# A helical minibinder against ATP synthase subunit delta

An arginine projects from a helix of ATP synthase subunit delta from Myxococcia, offering a binder both a positively charged tip and a hydrocarbon stem. It belongs to a helical site that mixes charged side chains with alanine, leucine and aromatic rings, and here that site is paired with a 65-residue minibinder.

Target sequence: MRGHGAARRYARAIFQLAGEQGERDAVVAELDSLAKLLDRAPELADVLYRPLYPMAERKAAFDAVAARIGLGATVRRFVEFLLQQHRLRDYPMIVAEVGRLADEAAGRVEAEVASAAALEPAQLDRVRRALAARTGRDVRVNPRIDPSLIGGIVARVGDLVFDGSIRTQLEQLRANLVRER

Starting binder: SEEQAAKNRAIKELQRQQARETKILLKKLRAAKDAGDPARTEEVEDALGAVDFKYILKILRVPNS

The arginine is target R9. The starting binder meets the site mainly through its second helix, where D52 forms a salt bridge with target R9 and R61 with target E20. Between them lie the binder's nonpolar F53, I56, L57, I59 and L60. All structures and changes in binding described here are computed, not measured.

## The face of the second helix

The binder bearing D to Y at position 52 and R to F at position 61 is predicted to stick far worse than the starting design. Neutral rings cannot preserve the salt bridges to target R9 and E20, which plausibly explains the loss. The variant has no reliable placement on the target, however, and the two changes cannot be separated.

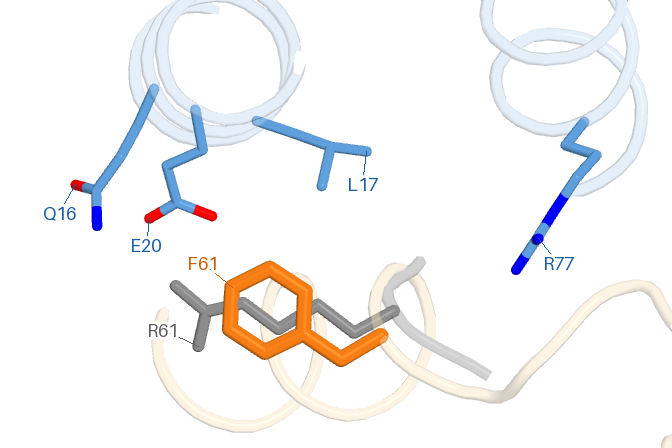
R to F at position 61, overlaid on the earlier pose near target L17 and E20, with the old side chain gray, the new one orange and target residues blue. The close-ups each come from a single predicted structure, whose polar contacts are dashed; the discussion ignores those that don't recur across predictions.

Changing L to F at position 60 and N to S at position 64 leaves a much weaker predicted binder than the start. Binder L60 originally rests against target F78 and F81, and binder N64 against target R77. The new contacts are uncertain, but a rigid ring may crowd the target's phenylalanines, while serine may be too short to reach the arginine.

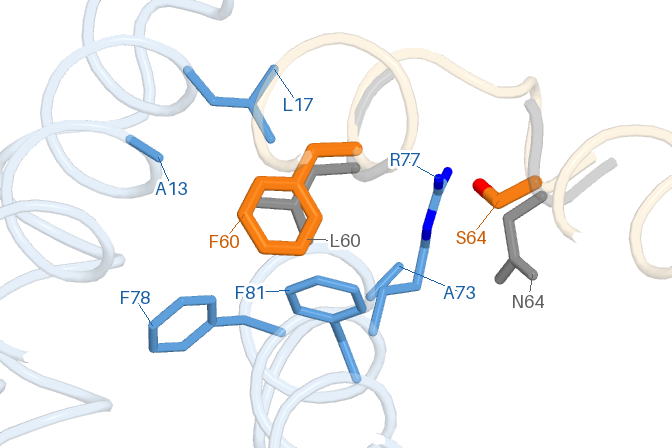
L to F at position 60 and N to S at position 64, overlaid on the earlier pose near target R77, F78 and F81.

With F to Y at position 53, predicted binding goes down. The original ring lies against target R9, R12 and A13. Tyrosine adds only a hydroxyl, which may be costly to bury without a hydrogen-bonding partner, although no dependable structure confirms this.

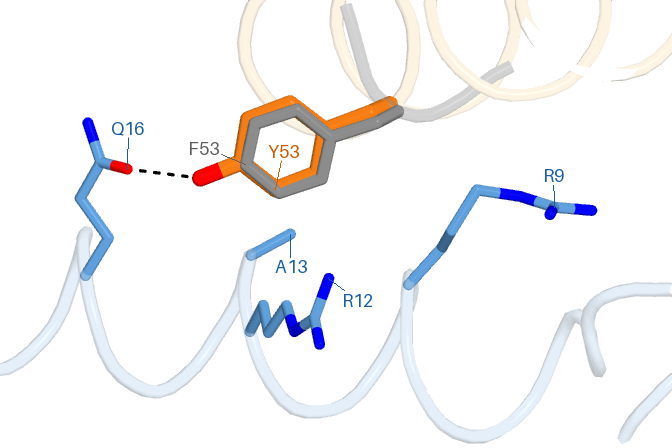
F to Y at position 53, beside target R9, R12, A13 and Q16.

When D to E at position 52 accompanies I to L at position 56, the binder's hold is expected to loosen. In the starting design, D52 pairs with target R9, while I56 sits among target R9, Y10, A13 and F81. Both changes keep the chemistry and alter the shape, lengthening the acid and moving the hydrophobic branch. The resulting arrangement is unclear, and this trial alone cannot say which matters.

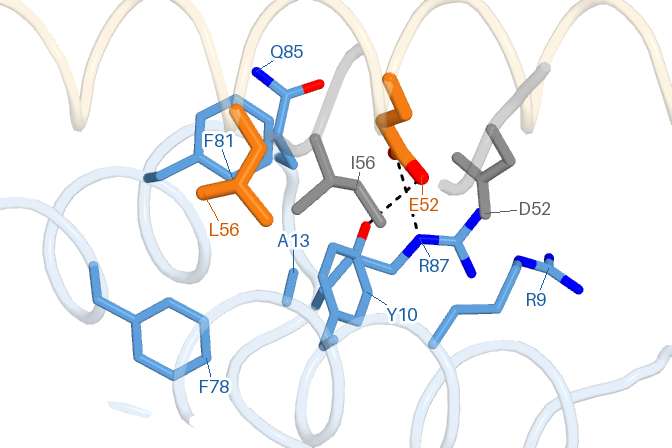
D to E at position 52 and I to L at position 56, among target R9, Y10, A13 and F81.

## The rim and the salt bridges

Under Q to Y at position 15 and G to E at position 49, the modelled interaction is disfavoured relative to the start. Binder Q15, in the first helix, only grazes target Q85, as binder G49 does target R9. These faint contacts do not explain the loss, and the variant cannot be placed with confidence.

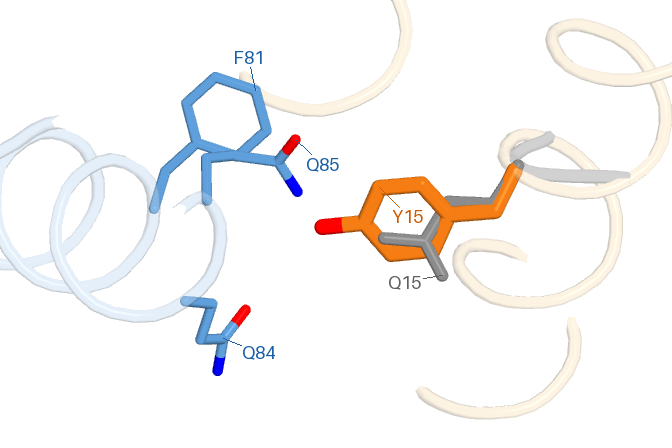
Q to Y at position 15, overlaid on the earlier pose near target F81, Q84 and Q85.

A binder carrying D to Y at position 52 and R to W at position 61 is predicted to stick worse than the start, which remains the best design so far. Aromatic residues again replace the charged partners of target R9 and E20, and no trustworthy pose emerges. Extra ring surface seems a poor exchange for complementary charge.

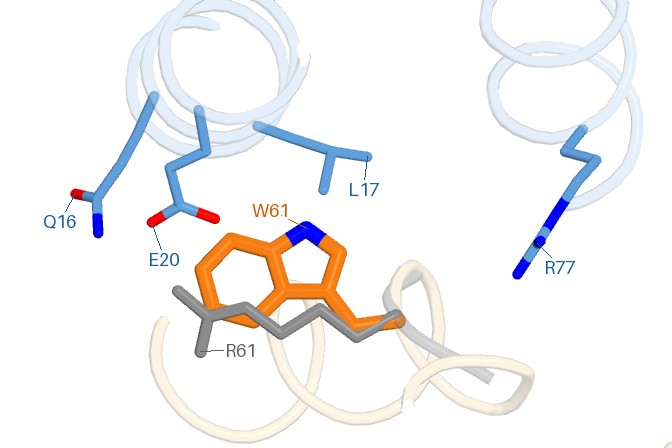
R to W at position 61, overlaid on the earlier pose near target Q16, L17 and E20.

On its own, D to E at position 52 yields a stronger predicted binder and is carried forward. Glutamate keeps both the packing and the salt bridge with target R9, and binder L60 gains contact with target L17. The extra methylene may let the charges pair while the helix settles more comfortably. By inference, I to L at position 56 is the liability in the earlier combination.

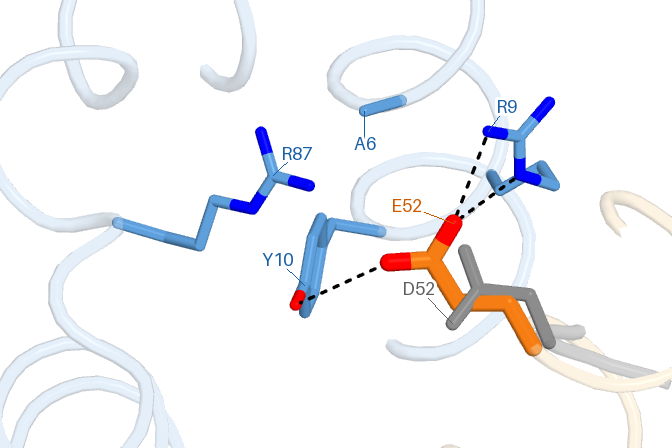
D to E at position 52, beside target A6, R9, Y10 and R87.

## The hydrophobic centre and positions beyond it

With E to L at position 52 and L to Q at position 60, computed binding falls far below that of the best design so far. The first change removes the acid facing target R9. The second puts a polar amide where leucine contacts target L17, F78 and F81 and makes a backbone hydrogen bond to target R77. Either could be costly, and the new geometry is unresolved.

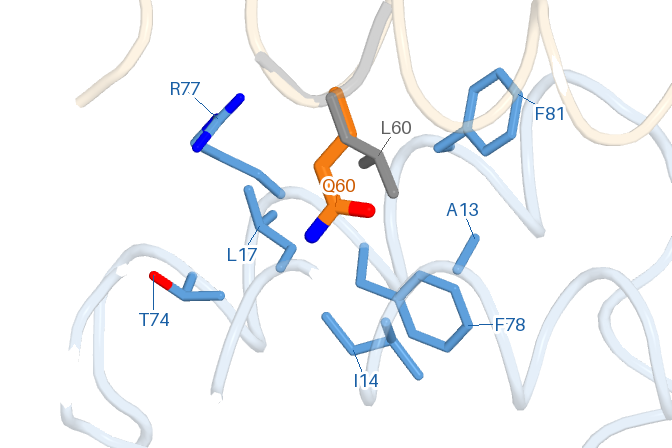
L to Q at position 60, overlaid on the earlier pose among target L17, R77, F78 and F81.

Given A to E at position 39, the binder's hold is expected to stay about the same. Neither residue makes lasting contact with the target, which probably explains the indifference. The change is not retained from this trial.

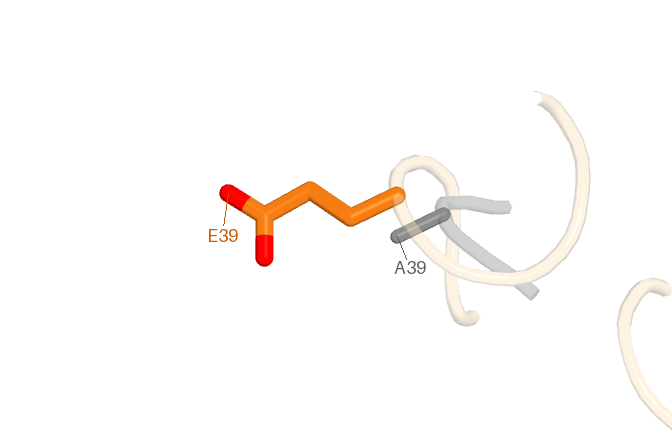
A to E at position 39, with no target residue near enough to draw.

Under I to Q at position 56 and N to W at position 64, the predicted interaction is strongly disfavoured. Binder I56 is surrounded by target R9, Y10, A13 and F81, whereas binder N64 only brushes target Q21 and R77. A polar amide would plausibly suit the former surroundings poorly, but without a credible pose or separate trials, the bulky tryptophan remains a suspect too.

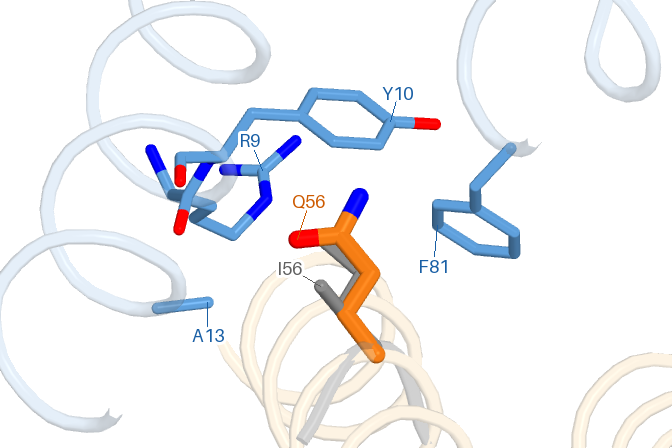
I to Q at position 56, overlaid on the earlier pose among target R9, Y10, A13 and F81.

## Around target R9 and R12

The binder bearing F to R at position 53 is modelled as sticking worse than the best design so far. Where phenylalanine lies against target R9, R12 and A13, arginine only skims those residues and target Q16. Lost packing is a likely cause, perhaps compounded by bringing positive charge near the target's arginines.

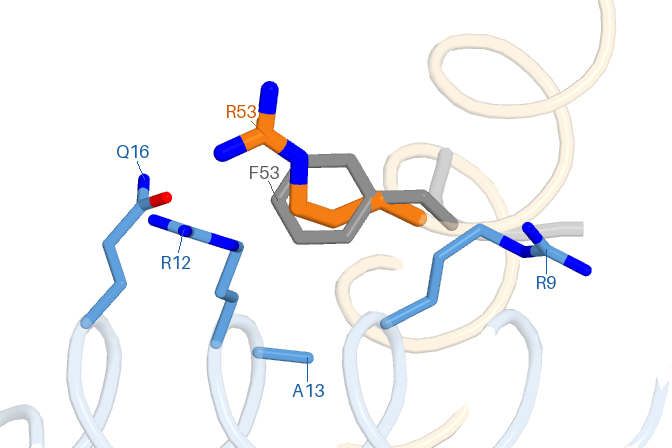
F to R at position 53, beside target R9, R12, A13 and Q16.

Changing E to S at position 52 leaves a far weaker predicted binder. Serine has neither the charge nor the reach with which glutamate engages target R9. The variant finds no convincing placement, consistent with that pairing helping to anchor the helix.

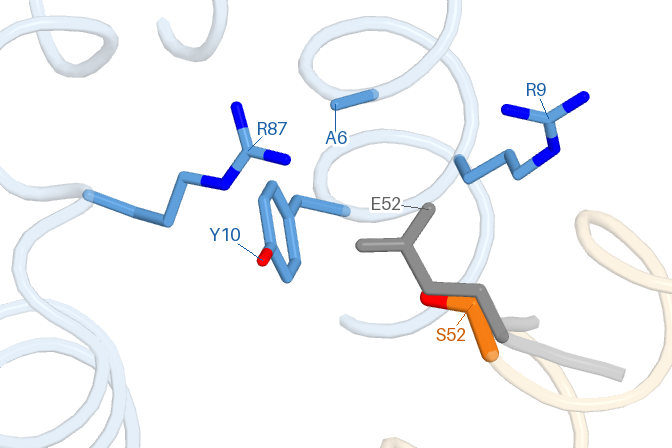
E to S at position 52, beside target A6, R9 and Y10.

For E to A at position 52 together with F to L at position 53, computed binding drops steeply. Alanine gives up the salt bridge to target R9, and leucine replaces the flat ring lying on target R9, R12 and A13. The new contacts are unknown, as is each change's share of the loss.

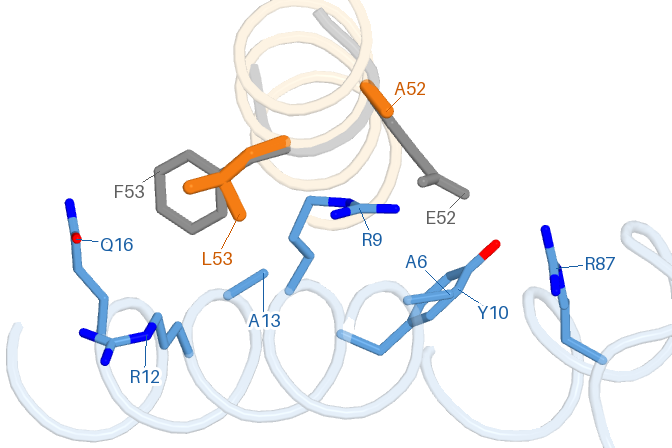
E to A at position 52 and F to L at position 53, overlaid on the earlier pose near target R9, R12 and A13.

With E to L at position 52 alone, the hold is expected to loosen greatly. Leucine could in principle lean on the stem of target R9, but it cannot pair with the tip, and no reliable pose results. Since serine also fares badly, the missing charge is a likelier cause than size or greasiness.

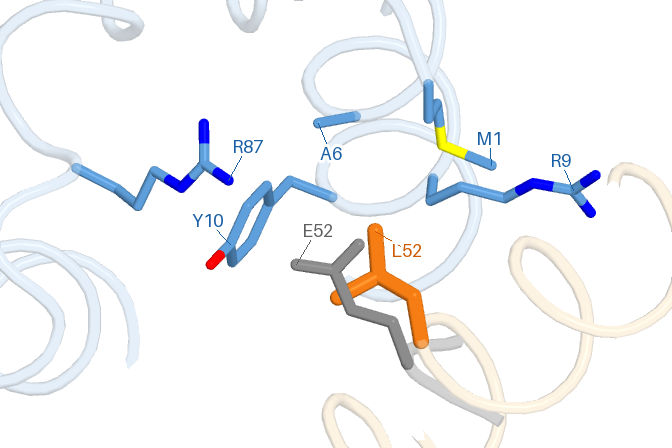
E to L at position 52, beside target M1, A6, R9 and Y10.

## The two ends of the interface

Under A to E at position 39 and P to M at position 63, the predicted interaction is strongly favoured, and both changes are carried forward. Position 39 still has no steady contact and makes little difference alone, so methionine probably deserves the credit. Where proline touches only target R77, the longer, flexible methionine also reaches target F81, extending the nonpolar face. Removing proline may also relax the helix.

Elsewhere, binder L57, L60 and N64 gain contact with target Q16, A13 and L17, respectively, and binder K7 no longer lies near the like charge of target R77. Binder L60 loses its contact with target L17 and its backbone hydrogen bond to target R77, so neither appears essential.

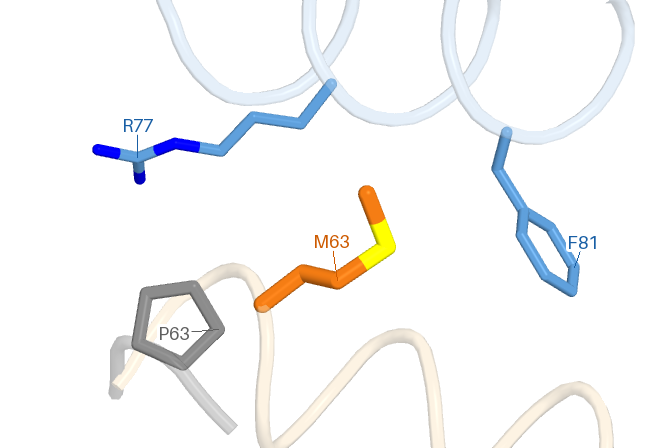
P to M at position 63, beside target R77 and F81.

The binder bearing E to R at position 52 is predicted to stick far worse than this new best design so far. Arginine still rests against target R9, but like charges now meet in place of the salt bridge. Added packing between binder N64 and target R77 does not compensate, which again suggests that position 52 needs negative charge.

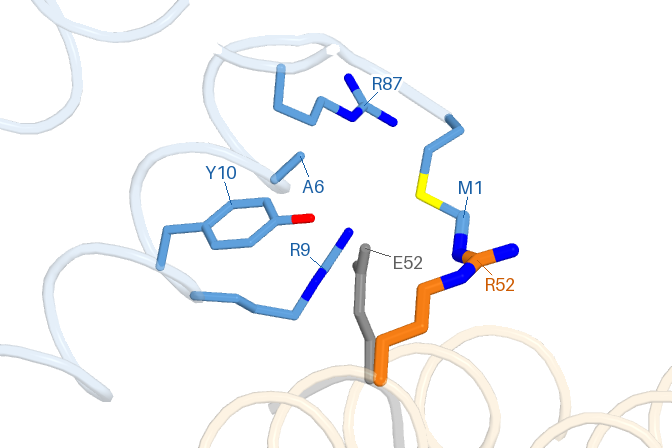
E to R at position 52, beside target A6, R9, Y10 and R87.

## The interface as a whole

The best design overall carries A to E at position 39, D to E at position 52 and P to M at position 63. Its interface is confidently modelled, and it is predicted to bind far better than the start.

Final binder: SEEQAAKNRAIKELQRQQARETKILLKKLRAAKDAGDPERTEEVEDALGAVEFKYILKILRVMNS

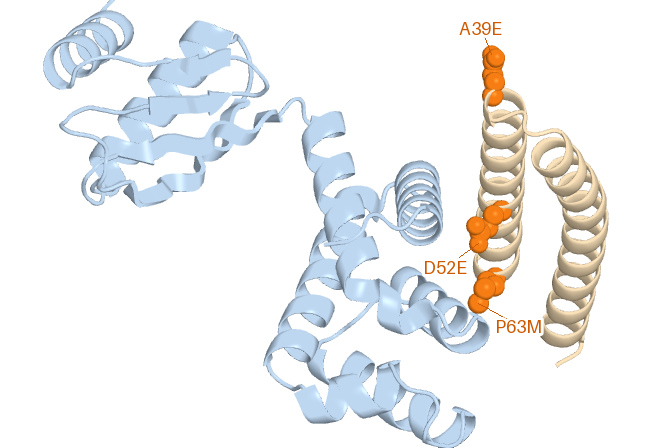
The whole final complex, with the target pale blue, the binder pale orange and side chains that differ from the start as orange spheres.

The predictions favour a helix with a nonpolar face bordered by complementary charges. The clearest preference is for an acid at binder position 52, opposite target R9, with glutamate ahead of aspartate. Phenylalanine is favoured at 53 against target R9, R12 and A13, and probably isoleucine at 56 against target R9, Y10 and A13. Methionine at 63 appears well suited to target R77 and F81.

Binder L60, against target A13, F78 and F81, and binder R61, paired with target E20, seem worth keeping, although they are only ever changed alongside other positions. Binder L57, I59 and N64 complete the surface, the last with a hydrogen bond to target R77.

The predictions argue against a neutral or positive residue at 52 and against tyrosine or arginine at 53. More tentatively, they discourage polar amides at 56 and 60, a larger ring at 60, and an aromatic residue in place of the charge at 61.